Nanobody changes at the surface of a RelE/ParE family toxin

The target is a type II toxin-antitoxin system RelE/ParE family toxin from Phyllobacteriaceae, and the binder is a nanobody.

Target sequence: MKLVFLASTKPDLEWFRTYYEKIFPEGAGAARRQYVKAIDNIVFNPYIGRQVGMEGLRKFPVRKTPFAIVYEVFDDRVEIIRIWDQRADPELLELHEEAAVLE

Starting binder sequence: QVQLVESGGGLVQAGGSLRLSCAASGFTFDTKTLYWYRQAPGKEREWVAAINFDTGITRYADSVKGRFTISRDNAKNTVYLQMNSLKPEDTAVYYCNVLKIGFFDVYEYYWGQGTQVTVSA

Backbone model:
């Protein structure tokens, strides 16, 4: 099973880094470990995540963080679409989110 | 650096058994799942089995369920594939594979060189 990160994850990465550098630095190490476990679980069993939306998207939480991984399963790959802060405005879950450059 | 070395392949008659080994080194595991794949001549590489080193949870392709068993020896950092009731269709080069997951979109697949399994009628 191939693992693919879509370009839509780039702003999510910037927010994840900023959150654990500026807002909750004490949680950074644990969050990284939980992120790695979440991706590993998805690759090990791609159907582990909860189905969401009308497009067959799946969501799997990064435990003990506000983040979840939004992904889609294909015959030969898993596409990571978002690493989503679940406290954010749900309308911003669309694929062309503006970069958060002034935070 | 992750290194993987497969061994235990060979020639066996149908109905026979083999045990493959995958010795892994260079791990400090943030990711602890090992996969077995196989590739027959002229065919695409296909997944066979997986094991999570920490939990011992295993998964198998339908074509091998009940015949193959994946297991581990954490002390030797080695994973085994016990192959029973072998069929000519099991003839392939067998590879072990690890996906090392870094931070965010950083990841890398590591493959061994493979070990040949040949099952004669």
């Amino acid at each position: 099973m191939k693992l693919v990160f879509l370009a839509s994850t780039k702003p999510d990465l910037e927010w994840f880094r900023t959150y654990y550098e500026k807002i909750f630095p004490e949680g950074a190490g644990a969050a990284r470990r939980q992120y790695v476990k979440a991706i590993d679980n998805i690759v090990f069993n791609p159907y582990i995540g909860r189905q969401v939306g009308m497009e067959g998207l799946r969501k799997f939480p990064v435990r003990k963080t506000p983040f979840a991984i939004v992904y889609e399963v294909f015959d030969d790959r898993v596409e990571i679409i978002r690493i989503w802060d679940q406290r954010a405005d749900p309308e911003l879950l669309e694929l062309h989110e503006e970069a958060a450059v002034l935070e | 650096q992750v290194q993987l070395v497969e061994s235990g392949g060979g020639l066996v008659q149908a109905g026979g058994s083999l045990r493959l080994s995958c010795a892994a080194s260079g791990f400090t595991f943030d990711t602890k799942t090992l996969y077995w794949y196989r590739q027959a001549p002229g065919k695409e590489r296909e997944w066979v089995a997986a094991i999570n080193f920490d939990t011992g949870i295993t998964r198998y392709a339908d074509s091998v369920k009940g015949r193959f068993t994946i297991s581990r020896d954490n002390a030797k950092n080695t994973v085994y594939l016990q192959m029973n009731s072998l069929k000519p269709e099991d003839t392939a080069v067998y590879y072990c594979n690890v996906l090392k997951i870094g931070f965010f979109d950083v990841y890398e697949y590591y493959w061994g060189q493979g070990t040949q399994v040949t099952v004669s009628a």

All structures and outcomes below were worked out by computer, from how well each modelled interface scores, and none was measured in the laboratory.

The first mutant is K32F/F104D/Y109P, with one change in CDR1 and two in CDR3 of the binder. It is disfavored by the calculation relative to the starting design. K32F swaps a positive charge for an aromatic ring, F104D swaps a ring for a negative charge, and Y109P removes a ring and a hydroxyl. Neither the starting design nor the mutant has a binding pose that can be trusted, so there are no contacts to explain the result. The starting design remains the baseline.

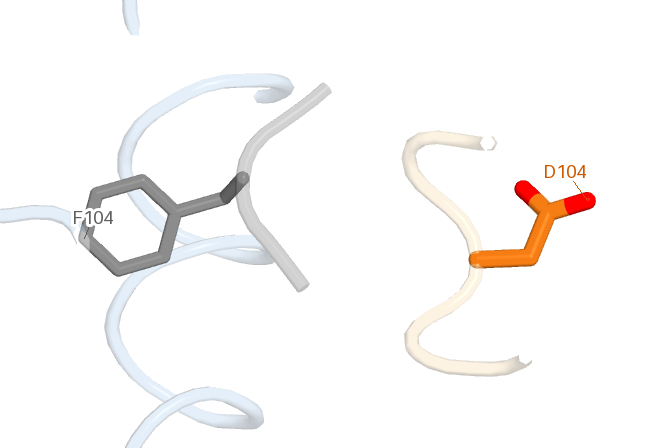
Close-up of the binder change F104D, with the old side chain in gray and the new one in orange, the old binder laid onto the new pose; no target residue (blue) is close enough to be drawn. Dashes in these pictures mark polar contacts in a single prediction; the text goes by what most predictions agree on, which may be fewer bonds.

The next mutant, F103W/D105G, changes two CDR3 residues of the starting design. Predicted binding is far stronger, and a confident pose appears for the first time. In that pose, binder W103 packs against target F16, A31, R32 and Y35 on the helices, while the backbone of binder G105 hydrogen-bonds to target Y35. A large aromatic side chain probably suits this mostly nonpolar, partly aromatic surface. The two changes arrive together, so their shares cannot be separated. This mutant becomes the baseline.

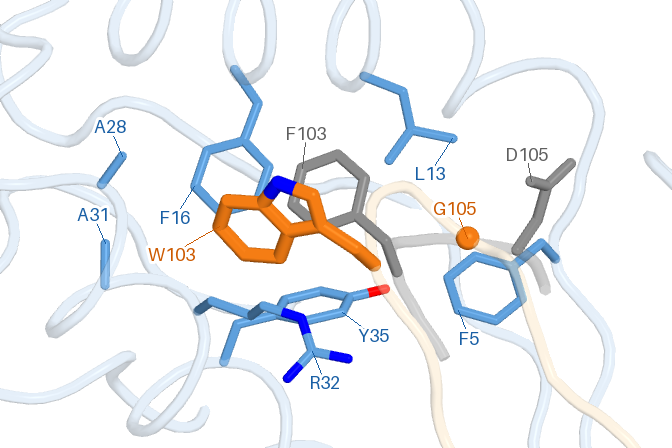
Close-up of the binder changes F103W and D105G beside target residues F5, L13, F16, A28, A31, R32 and Y35.

K32Y/T33S/Y107H makes two changes in CDR1 and one in CDR3. The modelled interface improves. Binder K32 only grazes target D40, whereas Y32 packs against target V36. At position 33, both threonine and serine hydrogen-bond to target D40; serine adds a backbone hydrogen bond to D40 but gives up packing on target F44. Binder H107 keeps what Y107 has, a hydrogen bond to the backbone of target L3 and packing on L3 and F5. Some contacts are lost elsewhere, including a salt bridge between binder D30 and target R32. The clearest gain is at position 32, where an aromatic ring may suit V36 better than a charged chain does, but the mutant does not isolate it. All three changes are carried forward in the new baseline.

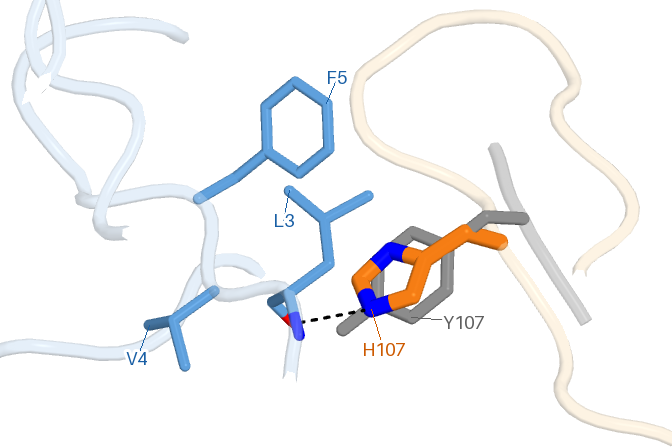
Close-up of the binder change Y107H beside target residues L3, V4 and F5.

In N52Y/F104W, a CDR2 residue and a CDR3 residue both become larger aromatics. This is expected to reduce affinity. Binder Y52 keeps the hydrogen bond to target N41 and the packing on F44 that N52 makes, and also packs on N41. Binder W104 still packs on target L13 and R17 but loses E14. The contacts are largely preserved, so they do not account for the drop. The baseline stands.

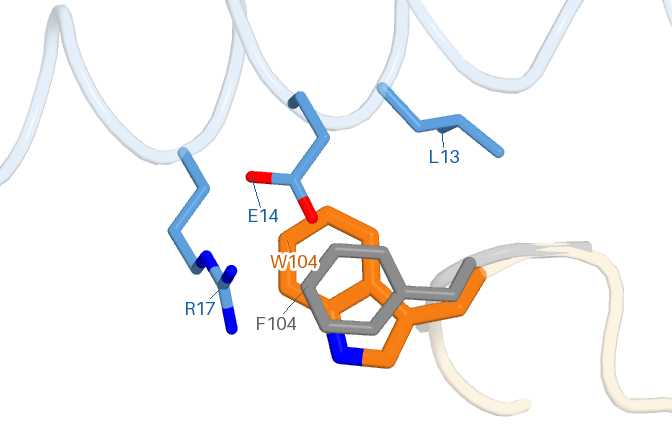
Close-up of the binder change F104W beside target residues L13, E14 and R17.

I57S/G102D pairs a CDR2 change with a CDR3 change. Predicted binding is essentially unchanged. Binder S57 still packs on target F44, as I57 does, so the smaller polar side chain keeps that contact. G102 merely brushes target Y35, while D102 forms a salt bridge with target R32, a natural match of opposite charges. Binder F104 loses its packing on target E14, which may offset part of the gain. The mutant is not adopted.

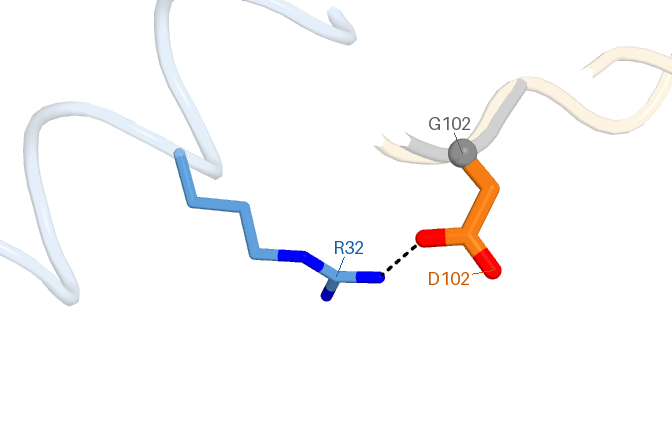
Close-up of the binder change G102D beside target residue R32.

R59L/F104Q again combines CDR2 and CDR3. The calculation rates it about level with the baseline. Binder R59 packs on target F44 and hydrogen-bonds to its backbone; L59 keeps the packing but, having no polar group in its side chain, loses the hydrogen bond. F104 packs on target L13, E14 and R17, whereas Q104 touches them only lightly. Binder Y32 meanwhile gains packing on target K37 and a backbone hydrogen bond to D40. These gains may balance the losses. The baseline is kept.

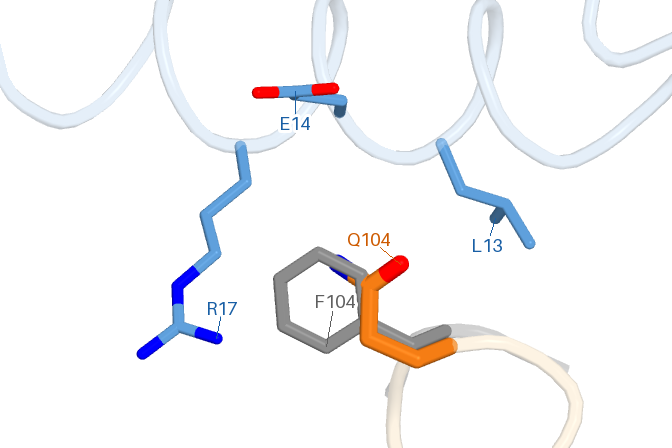
Close-up of the binder change F104Q beside target residues L13, E14 and R17.

L99M/G105D places both changes in CDR3. The modelled interface deteriorates. Binder M99 packs on target L3 and V43 just as L99 does, so the contacts show no fault there. G105 lightly touches target F5, L13 and Y35; D105 packs on F5 instead. A negative charge against a phenylalanine is a doubtful exchange and may contribute, though the pair cannot be split. Neither change is carried forward.

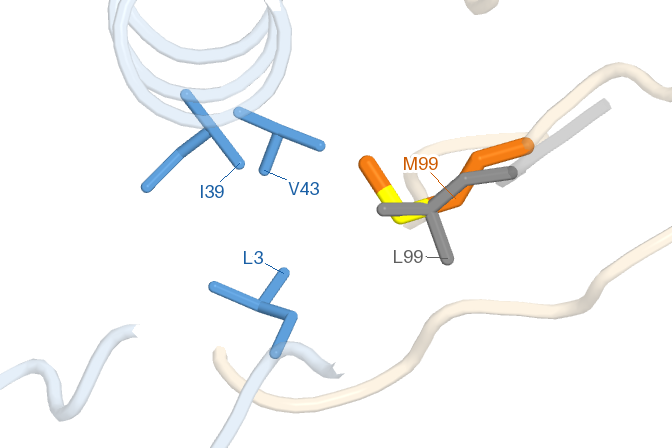
Close-up of the binder change L99M beside target residues L3, I39 and V43.

Y32R/S33F/L99E/G105I alters two CDR1 and two CDR3 residues at once. Predicted binding is far weaker, and the confident pose is gone. At stake are the packing of binder Y32 on target V36, the hydrogen bonds from S33 to D40, the packing of L99 on L3 and V43, and the light contacts of G105. L99E would put a negative charge where a nonpolar side chain meets nonpolar residues, which is a likely problem, but any of the four could be responsible. The baseline is unchanged.

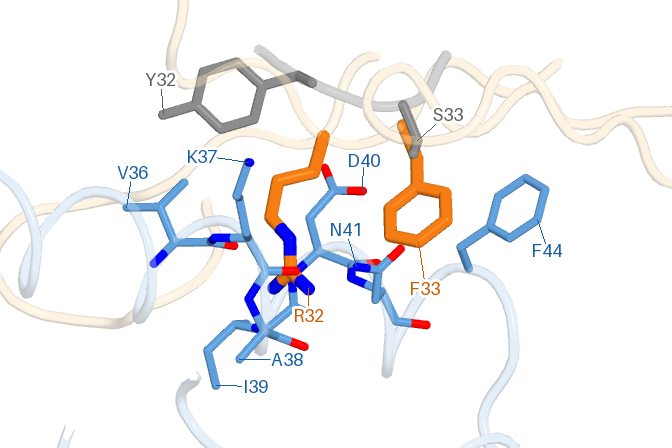
Close-up of the binder changes Y32R and S33F, laid onto the earlier design's pose, beside target residues V36, K37, A38, I39, D40, N41 and F44.

S33N/R59F/W103Y/H107W touches all three binding loops. It is strongly disfavored by the calculation, again with no pose to rely on. In the baseline, binder S33 hydrogen-bonds to target D40, R59 holds F44, W103 packs on F16 and R32, and H107 packs on L3 and F5 and hydrogen-bonds to the backbone of L3. Every one of these residues is replaced, so the model cannot say which loss matters most. The earlier baseline stays in place.

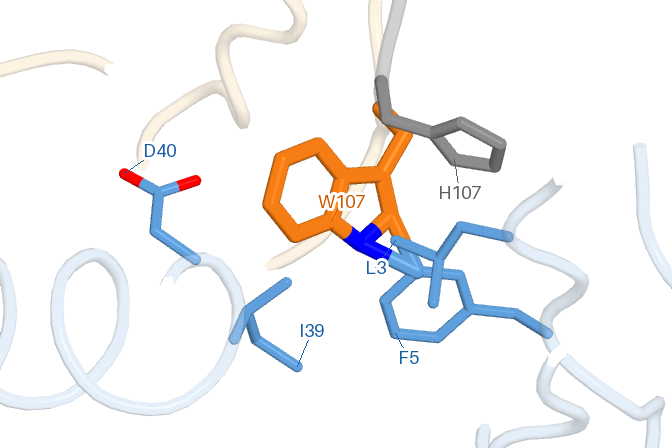
Close-up of the binder change H107W beside target residues L3, F5, I39 and D40.

Y35G/A50N/N52I/F53Q runs from CDR1 through CDR2. Predicted binding drops sharply and no dependable pose remains. Before the changes, binder Y35, A50 and N52 all pack on target F44, N52 also hydrogen-bonds to N41, and F53 packs on K37 and D40. Glycine at 35 has no side chain to offer F44, and isoleucine at 52 cannot hydrogen-bond through its side chain. Either may contribute, but the collapse belongs to the group. Nothing is carried forward.

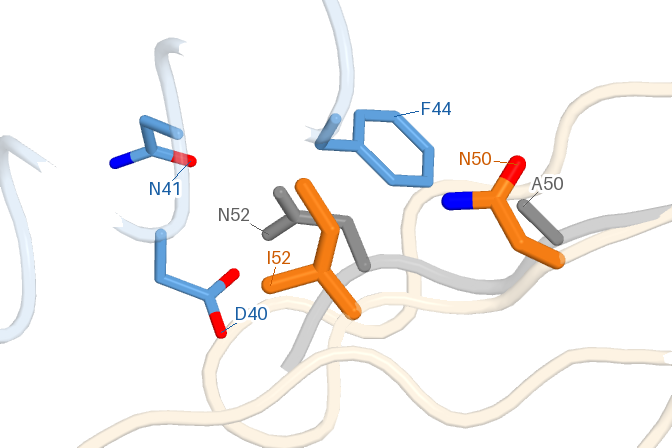
Close-up of the binder changes N52I and A50N, laid onto the earlier design's pose, beside target residues D40, N41 and F44.

Y35S/F53W/R59P returns to the same region, with one CDR1 and two CDR2 changes. It is expected to reduce affinity. Binder S35 no longer reaches target F44 in any lasting way, probably because serine is much smaller than tyrosine. W53 only grazes K37, where F53 packs on both K37 and D40. P59 still packs on F44 but loses the hydrogen bond to its backbone. Further away, binder L99 loses its packing on target L3, and Y109 a hydrogen bond to the backbone of L3. The baseline holds.

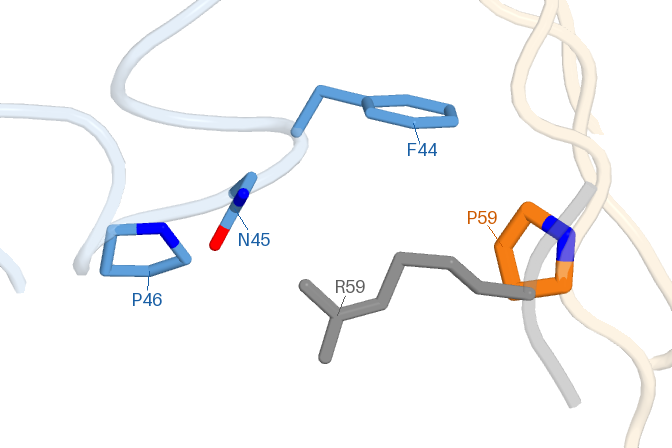
Close-up of the binder change R59P beside target residues F44, N45 and P46.

F53S/I57S/K100L/F104D makes two changes in CDR2 and two in CDR3. Predicted binding is stronger. Binder F53 packs on target K37 and D40; S53 trades this for a hydrogen bond to D40, a fair exchange for a small polar side chain beside an acid. S57 packs on F44 as I57 does, and position 100 makes no steady target contact before or after. F104 gives up its packing on L13, E14 and R17, leaving D104 with only a light touch on L13. The contacts do not show which change brings the gain. All four enter the new baseline.

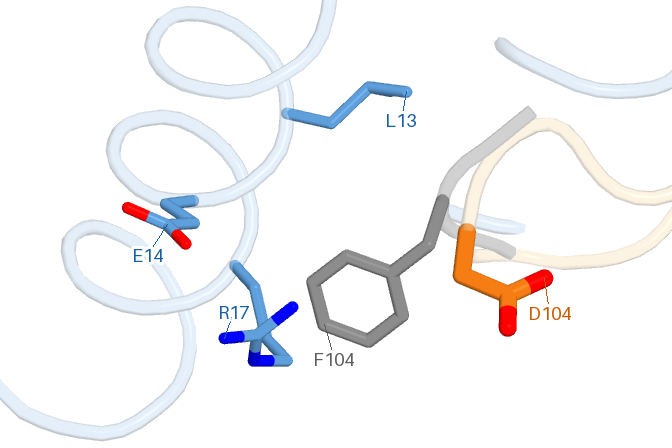
Close-up of the binder change F104D beside target residues L13, E14 and R17.

T55G/G102D/V106S has one change in CDR2 and two in CDR3. The calculation favors it over the baseline. Binder D102 forms a salt bridge with target R32, where G102 only skims Y35. Positions 55 and 106 have no steady target contact in either version. Binder W103, itself unchanged, gains packing on target Y20 and E21 and a backbone hydrogen bond to R17. There are costs: N52 loses its hydrogen bond to N41, S53 its hydrogen bond to D40, and D54 a salt bridge with K37. The opposite charges of D102 and R32 plausibly help, although G102D alongside I57S brings no clear change earlier. The mutant becomes the baseline.

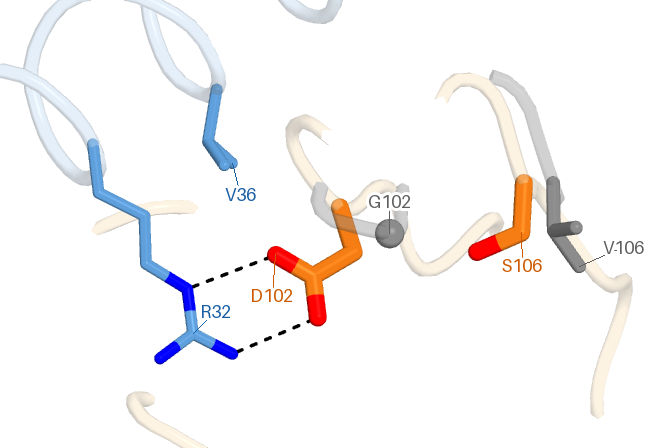
Close-up of the binder changes G102D and V106S beside target residues R32 and V36.

W103F/D104N/Y109K changes three CDR3 residues. Predicted binding stays about where it is. Binder F103 keeps packing on target F16, R17, R32 and Y35 and the backbone hydrogen bond to R17; it gains L13 but loses Y20, E21, A28 and A31, as a smaller ring might. N104 touches L13 and R17 as lightly as D104 does. K109 loses the hydrogen bond that Y109 makes to the backbone of target M1. The contacts suggest a loss that the overall result does not show. The mutant is set aside.

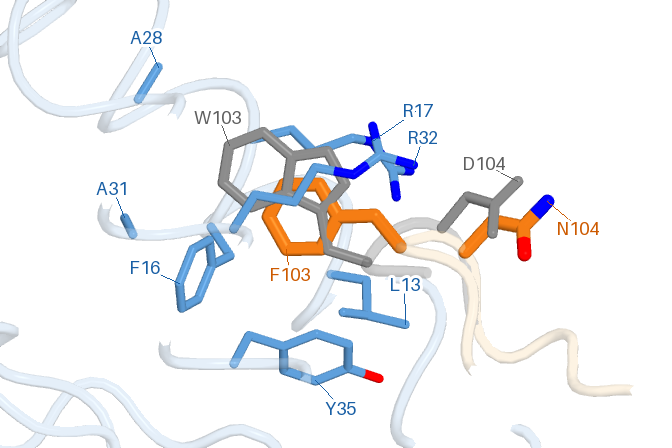
Close-up of the binder changes W103F and D104N beside target residues L13, F16, R17, A28, A31, R32 and Y35.

S33P/I51V/S53G/S57G has one change in CDR1 and three in CDR2. The modelled interface deteriorates badly, and the binder shifts on the target. Binder S33 makes side-chain and backbone hydrogen bonds to target D40 and packs on F44; P33 only packs on D40. Proline has no hydroxyl, which fits the loss of the side-chain bond. V51 and G57 lose the contacts with F44 that I51 and S57 make, while position 53 has no steady contact in either version. The salt bridge between binder D30 and target R33 also goes. New contacts from binder T31 and Y32 to the target's arginines do not make up for this. The baseline is retained.

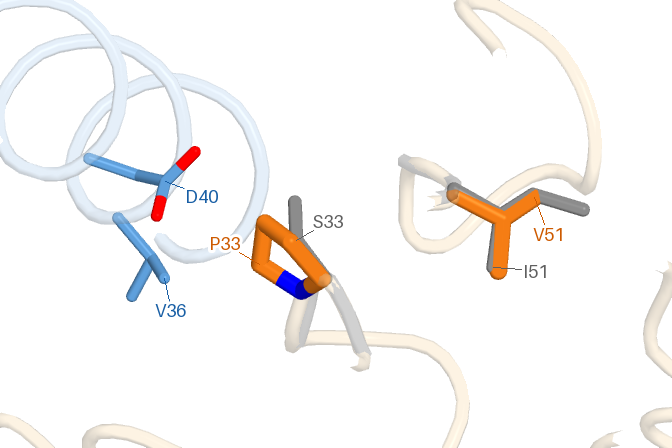
Close-up of the binder changes S33P and I51V, with the old binder laid onto the new pose, beside target residues V36 and D40.

A50Y/L99M/G105S joins a CDR2 change to two in CDR3. Predicted binding is far weaker. Binder A50 packs on target F44, but the much larger Y50 only skims D40 and N41, perhaps because there is little room for it. M99 keeps the packing on L3 and V43, and S105 gains packing on F5 and a hydrogen bond to T9. Binder S33, however, loses its backbone hydrogen bond to D40 and its packing on F44, and the salt bridge between D30 and R33 disappears. New packing on F44 by binder Y35 and W47 does not rescue the mutant. The baseline remains the one containing T55G/G102D/V106S.

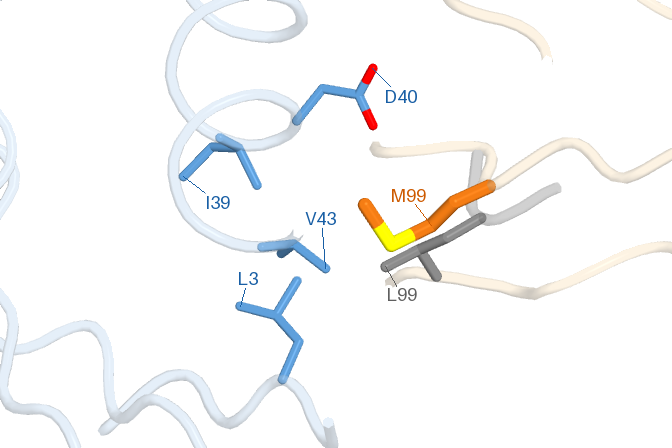
Close-up of the binder change L99M beside target residues L3, I39, D40 and V43.

That baseline is the best design overall, and its predicted binding is far stronger than that of the starting design.

Best binder sequence: QVQLVESGGGLVQAGGSLRLSCAASGFTFDTYSLYWYRQAPGKEREWVAAINSDGGSTRYADSVKGRFTISRDNAKNTVYLQMNSLKPEDTAVYYCNVLLIDWDGSHEYYWGQGTQVTVSA

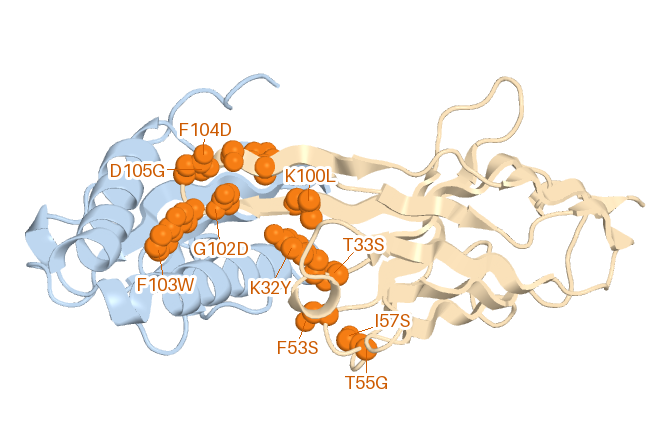
The whole complex, with the target in pale blue, the binder in pale orange, and the side chains that differ from the starting design as orange spheres.

What this target wants from a binder, as far as the predictions go, is a large aromatic at position 103, set among F16, Y20, A28, A31, R32 and Y35. Tryptophan arrives with the largest gain, and phenylalanine appears in a mutant that holds level. Position 102 favors an acid facing R32, though its benefit is clear only in one of two combinations. In CDR1, position 33 favors a small hydroxyl side chain near D40; asparagine, phenylalanine and proline there all occur in far weaker mutants. Tyrosine at 32 suits V36.

Around F44, the predictions favor keeping Y35, alanine at 50 and asparagine at 52. Serine serves at 57, and position 59 tolerates leucine but not clearly proline or phenylalanine. On the strand side, leucine at 99 meets L3 and V43, and tyrosine or histidine at 107 meets L3 and F5. Position 104 needs no bulky ring, since polar side chains do as well or better in the mutants that have a confident pose.

The predictions advise against a charge at 99, bulk at 50 and replacement of glycine at 105, where aspartate, isoleucine and serine all sit in weaker mutants. Most of these lessons come from changes made together, so they are leanings, best tested one change at a time.